The target was the head-tail adaptor protein from Enterococcus.

Target sequence: MAISRTGKLNKRLEFLVKKKVGTGPNGTDKFEYVPEFKSWFAYKQKLINQIVEENGGVLENTQTIILRQHQKKQPQLDWLVRINGIKYSIVKMNPDINPNGFLVIFIKAVA

Starting nanobody, numbered sequentially along the chain: EVQLVESGGGLVQPGGSLRLSCAASGFTFSYYGMSWVRQAPGKGLEWIGRIDFSGDTDYNPSLKSLVTISRDNSKNTLYLQMNSLRAEDTATYYCARDDLDRPGLLVIWGQGTTVTVSS

Folding the sequences together gives this model.
Amino acid sequence: MAISRTGKLNKRLEFLVKKKVGTGPNGTDKFEYVPEFKSWFAYKQKLINQIVEENGGVLENTQTIILRQHQKKQPQLDWLVRINGIKYSIVKMNPDINPNGFLVIFIKAVA
Amino acid sequence: EVQLVESGGGLVQPGGSLRLSCAASGFTFSYYGMSWVRQAPGKGLEWIGRIDFSGDTDYNPSLKSLVTISRDNSKNTLYLQMNSLRAEDTATYYCARDDLDRPGLLVIWGQGTTVTVSS
Repeated sequence: MAISRTGKLNKRLEFLVKKKVGTGPNGTDKFEYVPEFKSWFAYKQKLINQIVEENGGVLENTQTIILRQHQKKQPQLDWLVRINGIKYSIVKMNPDINPNGFLVIFIKAVA
Repeated sequence: EVQLVESGGGLVQPGGSLRLSCAASGFTFSYYGMSWVRQAPGKGLEWIGRIDFSGDTDYNPSLKSLVTISRDNSKNTLYLQMNSLRAEDTATYYCARDDLDRPGLLVIWGQGTTVTVSS
């Protein structure tokens, strides 16, 4: 159990949450994804057999990131993640039962 | 109605300091990144820097040692502190609101405040 290659969370992301930002043309609420908070993360590389097993499934073409378990707010599946200006949807989250463990998030680019 | 109103400009001697303010209204200030931009007479727009929703700043490298951007979300106010001013810093200074989708895209601007640096 080494933390050598991915034990340092040194990349930055923003969590985006849908919130009211104004009123649209017919007076209805206008919603946008706005930044909620930032977190440190690292990428987790997939093994070749994981890529093959995920082909055609819900995790196909996802990237995997790891974060610390304790976050300012509990991330939700309907949030987005922004990394270097690029937005990603959250496909799946796997929290660790160990409070000192890592939160694993599977993300897919939205546009 | 979204409004940005700059203030604090004026005449200052070389080597002096000045703090500009930008009062924001008509939107949830804390959601948006904000930028300062200036335009010297007869010249193009020059981006000074930005401050994001969380308070982190990013500056034009040529100006980084001379300026500090801050925000006070409780007062809906953006600040630009300028030090060691030079004649070349004479310009109209604008605050601008970053786009939520494309940070750095500046669509909403104030009317500007003029800073004149002369001996």

All structures and outcomes here were computed predictions, and none was measured at the bench.

## Variant 1: Ser54

With serine 54 to glycine engineered into the binder, the target was predicted to find it a looser partner. Ser54 in CDR2 had only grazed target Lys38, yet the variant had no reliable placement. Added loop flexibility may have mattered more than that faint contact.

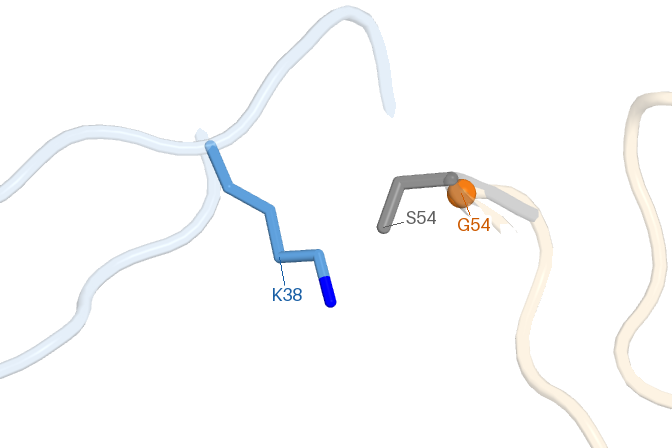
Serine 54 to glycine beside target Lys38, with the old side chain gray, the new one orange and target residues blue. These views use one predicted model apiece and draw its polar contacts as dashes; the discussion ignores those that don't recur across predictions.

## Variant 2: Asp101 and Pro103

Versus the parent sequence, still the starting nanobody, aspartate 101 to tryptophan plus proline 103 to glutamate was predicted to bind far worse. In CDR3, Asp101 had formed a salt bridge with target Lys87, and Pro103 had rested against target Arg82. No convincing complex emerged, and neither edit could be blamed alone.

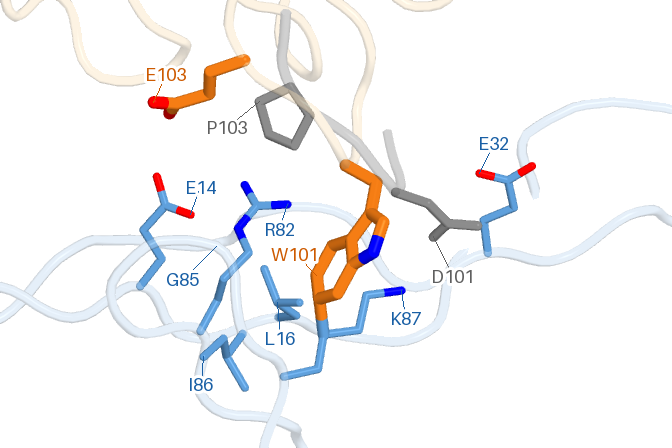
Aspartate 101 to tryptophan and proline 103 to glutamate, with target Glu32, Arg82 and Lys87.

## Variant 3: Leu100 and Asp101

The computed outcome of leucine 100 to isoleucine plus aspartate 101 to leucine was a greatly destabilized complex. Binder Leu100 had touched target Glu32 and Val34 and made a backbone hydrogen bond with Arg82. Branching near that backbone, or losing the charge facing target Lys87, could explain why the variant's position became uncertain.

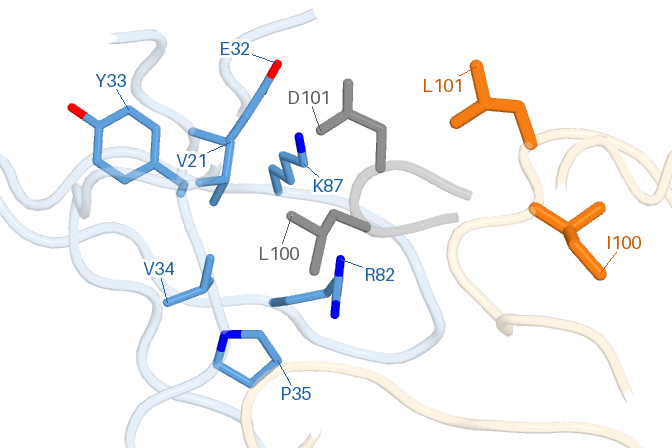
Leucine 100 to isoleucine and aspartate 101 to leucine, overlaid on the parent pose near target Glu32, Val34, Arg82 and Lys87.

## Variant 4: Phe53

Editing phenylalanine 53 to valine made the binder a much looser partner in the model. The CDR2 ring had lain against target Glu14, Pro35, Phe37 and Lys38. Valine, though hydrophobic, was probably too small to cover that surface, and no dependable pose remained.

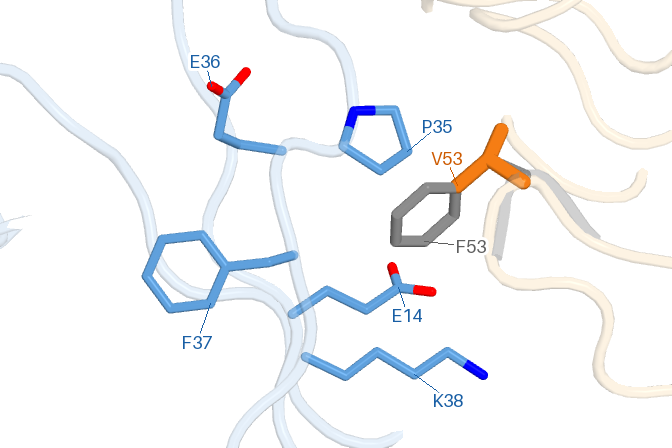
Phenylalanine 53 to valine, overlaid on the parent pose near target Glu14, Pro35, Phe37 and Lys38.

## Variant 5: Asp56

Against the parent sequence, aspartate 56 to isoleucine was expected to bind far worse. Binder Asp56 had formed a salt bridge with target Lys38, which a hydrocarbon side chain cannot do. The variant lacked a clear binding mode, suggesting that this charge pair helped anchor CDR2.

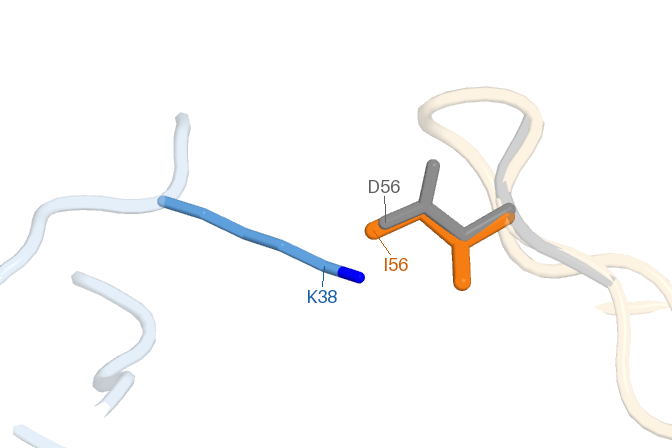
Aspartate 56 to isoleucine, overlaid on the parent pose beside target Lys38.

## Variant 6: Tyr31

The predicted effect of tyrosine 31 to arginine was to destabilize the complex severely. Tyr31 in CDR1 had nestled against target Lys19, Val21 and Val34. Arginine gave no trustworthy pose, plausibly because it suited the valines poorly and brought positive charge near the lysine.

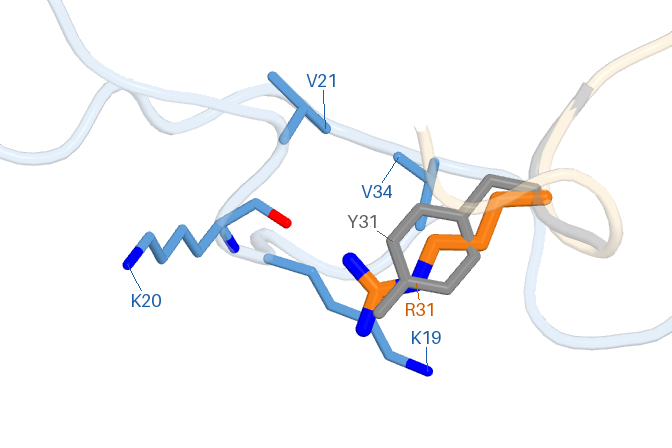
Tyrosine 31 to arginine, overlaid on the parent pose near target Lys19, Val21 and Val34.

## Variant 7: Ser54

With serine 54 to aspartate built in, the target was predicted to find the binder a tighter partner. Where serine had brushed target Lys38, aspartate packed against it and formed a salt bridge, joining binder Asp52 and Asp56 around that lysine. This apparently outweighed the lost contact between binder Phe53 and target Glu14. The variant became the parent sequence.

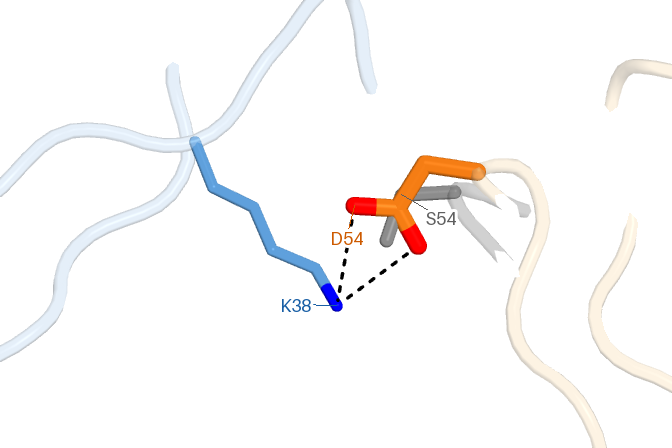
Serine 54 to aspartate beside target Lys38.

## Variant 8: Phe53

Versus the new parent sequence, phenylalanine 53 to threonine bound far worse in the model. The ring had covered target Pro35, Glu36, Phe37 and Lys38. Like valine, the short, branched threonine gave no settled pose, presumably because it could not span that stretch.

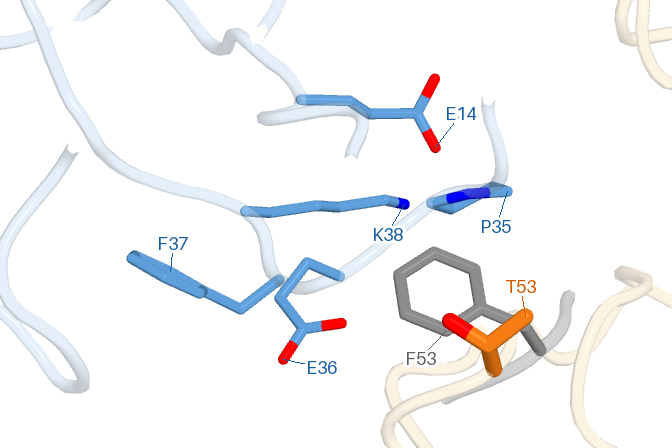
Phenylalanine 53 to threonine, with target Pro35, Glu36, Phe37 and Lys38.

## Variant 9: Phe53 and Asp101

The modelled outcome of phenylalanine 53 to asparagine plus aspartate 101 to glutamate was a less stable complex. Binder Asn53 traded the ring's packing for a hydrogen bond to the backbone of target Pro35, and binder Asp54 stopped packing against target Lys38. Binder Glu101 kept the bridge to target Lys87, so the missing ring seemed the likelier cause, though it was not isolated.

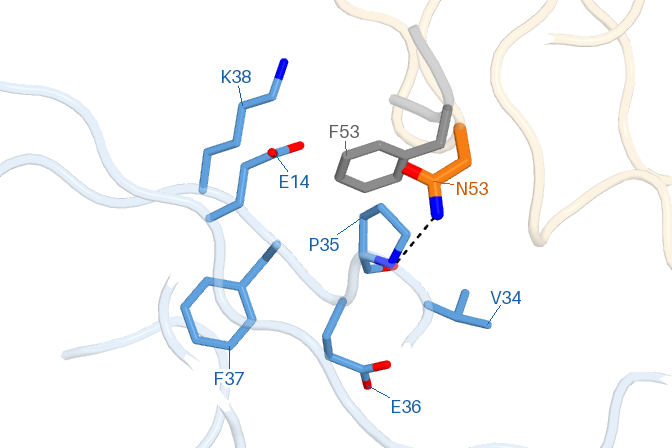
Phenylalanine 53 to asparagine, with target Pro35, Glu36, Phe37 and Lys38.

## Variant 10: Asp101

Introducing aspartate 101 to tyrosine was expected to give the target a much looser partner. A bulky, neutral ring could not replace the salt bridge to target Lys87, and no credible pose appeared. This single edit suggested that the position needed an acid.

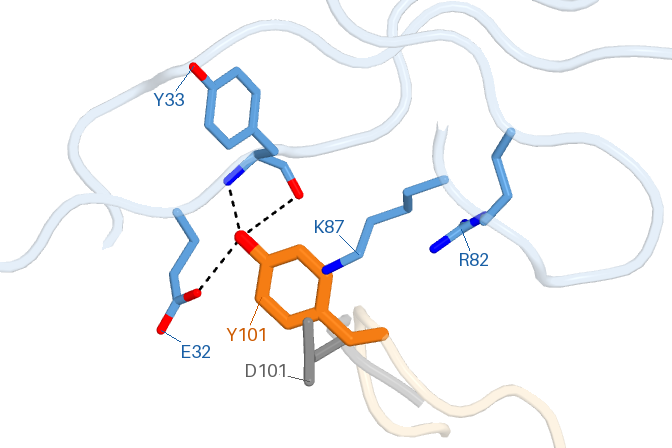
Aspartate 101 to tyrosine, with target Glu32, Tyr33, Arg82 and Lys87.

## Variant 11: Leu106 and Val107

Compared with the parent sequence, leucine 106 to proline plus valine 107 to alanine was predicted to bind better. Neither CDR3 position touched the target consistently before or after, so contacts did not explain the gain. A change in loop shape was one possibility. Both edits were carried forward, their separate contributions unknown.

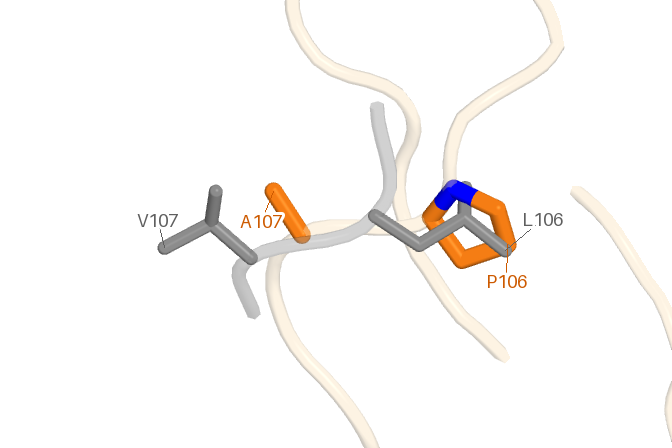
Leucine 106 to proline and valine 107 to alanine, with no target residue close enough to draw.

## Variant 12: Tyr31 and Leu100

The computed result of tyrosine 31 to leucine plus leucine 100 to aspartate was a much less stable complex. The first edit removed the ring lying on target Lys19, Val21 and Val34, while the second put an acid where leucine had touched target Glu32. Poorer packing, charge repulsion or both could have left the binder without a reliable placement.

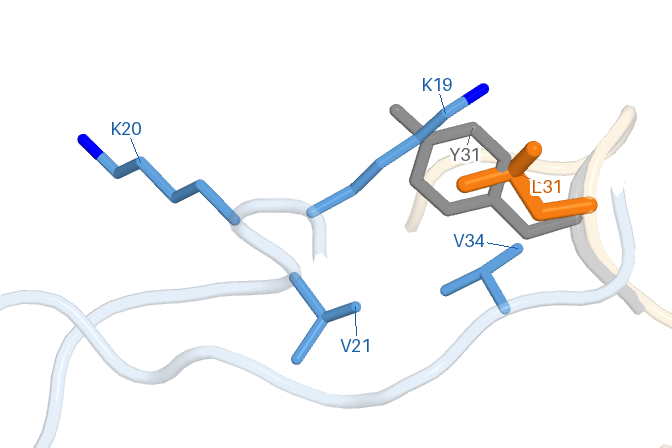
Tyrosine 31 to leucine, overlaid on the parent pose near target Lys19, Val21 and Val34.

## Variant 13: Asp101

With aspartate 101 to glutamate engineered in, the target was predicted to find the binder an essentially unchanged partner. The longer acid still paired with target Lys87 and still sat near the like charge of target Glu32. Charge seemed to matter more than length, and the parent sequence kept Asp101.

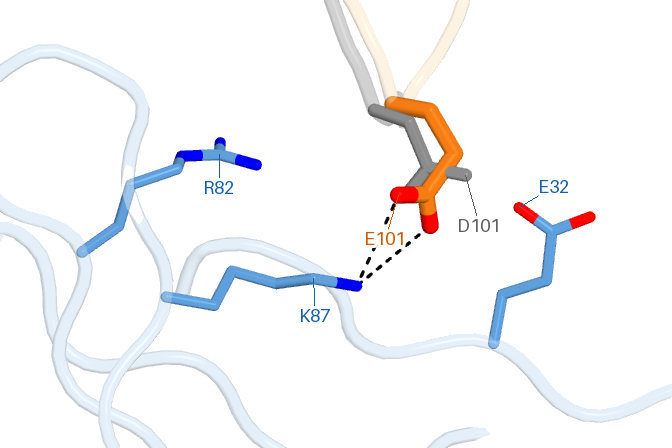
Aspartate 101 to glutamate, with target Glu32, Arg82 and Lys87.

## Variant 14: Tyr32 and Asp54

Versus the parent sequence, tyrosine 32 to phenylalanine plus aspartate 54 to tyrosine was computed to bind far worse. Binder Phe32 packed against target Val21, which Tyr32 had only skimmed. Binder Tyr54 hydrogen-bonded to target Glu14 and lay against it, Pro35, Phe37 and Lys38. Binder Thr28 also gained hydrogen bonds to the target backbone at Lys20 and Val21, plus packing against Val21.

However, binder positions 52 and 54 both lost their salt bridges to target Lys38, and binder Tyr31 lost contact with target Val21. Those losses apparently outweighed the new contacts, even with binder Asp52 no longer near the like charge of target Glu14.

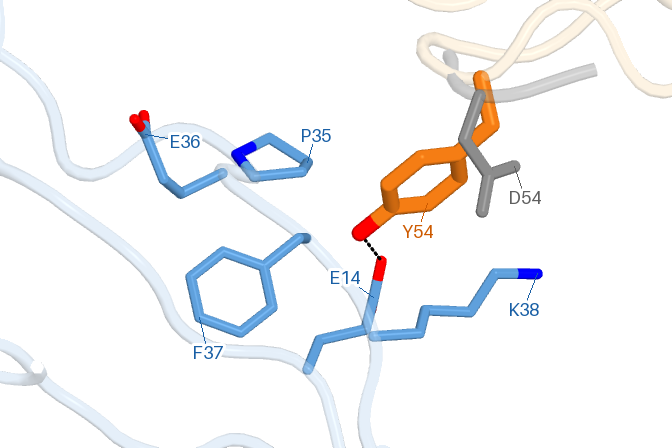
Aspartate 54 to tyrosine, with target Glu14, Pro35, Phe37 and Lys38.

## Variant 15: Asp54

The predicted outcome of aspartate 54 to tyrosine alone was a strongly destabilized complex. The edit removed an acid paired with target Lys38, and no well-defined pose survived. It was therefore enough to cause a large loss without any edit at binder position 32.

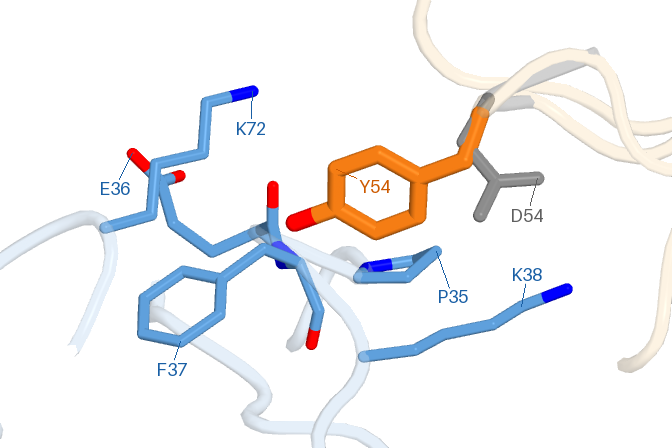
Aspartate 54 to tyrosine, overlaid on the parent pose near target Pro35, Glu36, Phe37 and Lys38.

## Variant 16: Tyr31 and Phe53

With tyrosine 31 to isoleucine and phenylalanine 53 to lysine, the binder was modelled as a far looser partner. It lost the rings covering target Lys19, Val21 and Val34 and the stretch from Pro35 to Lys38, and could not be placed with confidence. The new lysine may also have repelled target Lys38.

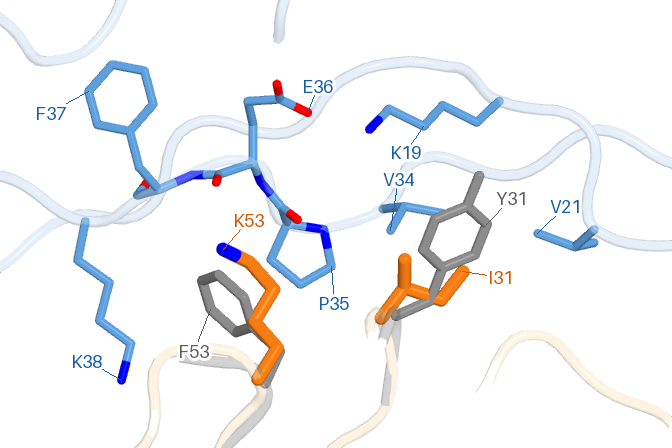
Tyrosine 31 to isoleucine and phenylalanine 53 to lysine, overlaid on the parent pose near target Val21, Val34, Phe37 and Lys38.

## Variant 17: Asp99

Relative to the parent sequence, aspartate 99 to serine was predicted to bind better. Neither residue made a lasting target contact from this CDR3 position, so the interface offered no direct explanation. Removing a charge might have favored the loop's bound shape. Ser99 joined the parent sequence.

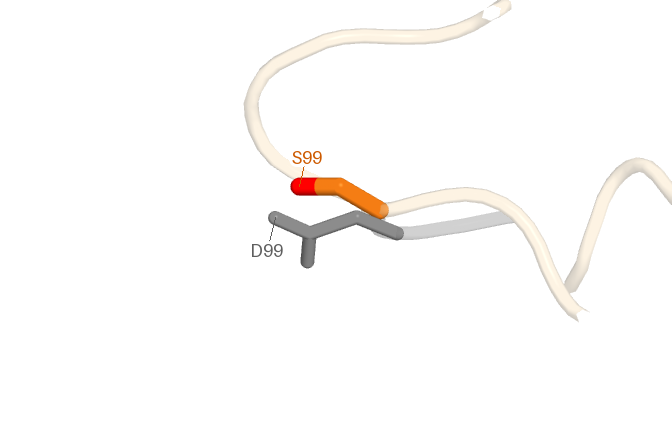
Aspartate 99 to serine, with no target residue near enough to show.

## Variant 18: Asp101

In this updated parent sequence, aspartate 101 to glutamate left the complex's computed stability about unchanged. Glutamate kept the salt bridge to target Lys87 and this time avoided the close approach to target Glu32. That brought no clear benefit, so the binder retained Asp101.

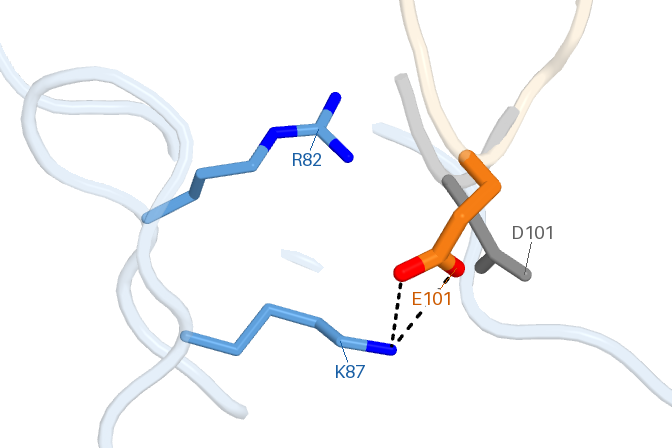
Aspartate 101 to glutamate, with target Arg82 and Lys87.

## The final design and the target's preferences

The best design was variant 17, which combined serine 54 to aspartate, aspartate 99 to serine, leucine 106 to proline and valine 107 to alanine. It was predicted to bind far better than the starting nanobody, although confidence in its interface was only moderate.

Final sequence: EVQLVESGGGLVQPGGSLRLSCAASGFTFSYYGMSWVRQAPGKGLEWIGRIDFDGDTDYNPSLKSLVTISRDNSKNTLYLQMNSLRAEDTATYYCARDSLDRPGLPAIWGQGTTVTVSS

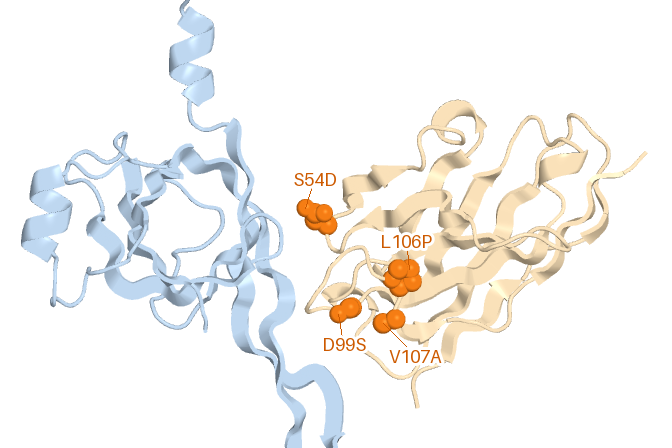
The whole final complex, with the target pale blue, the binder pale orange and side chains that differ from the start as orange spheres.

The predictions favored aromatic rings lying across the target's strands and acids facing its lysines. Binder Tyr31 covered target Lys19, Val21 and Val34, and binder Phe53 covered target Pro35 through Lys38. Binder Asp52, Asp54 and Asp56 surrounded target Lys38, while either aspartate or glutamate at binder position 101 suited target Lys87. Binder Leu100 met target Glu32 and Arg82, and binder Pro103 met that same arginine, but these two were only edited in pairs with other positions, and Asp52 was never edited.

The models disfavored replacing the rings at 31 and 53 with smaller or charged residues, and trading salt-bridging acids for hydrophobic or aromatic ones, even when new contacts appeared. They also favored Ser99 and the Pro106 and Ala107 pair in the binder, which made CDR3 positions outside the contact surface worth exploring once the rings and acids were in place.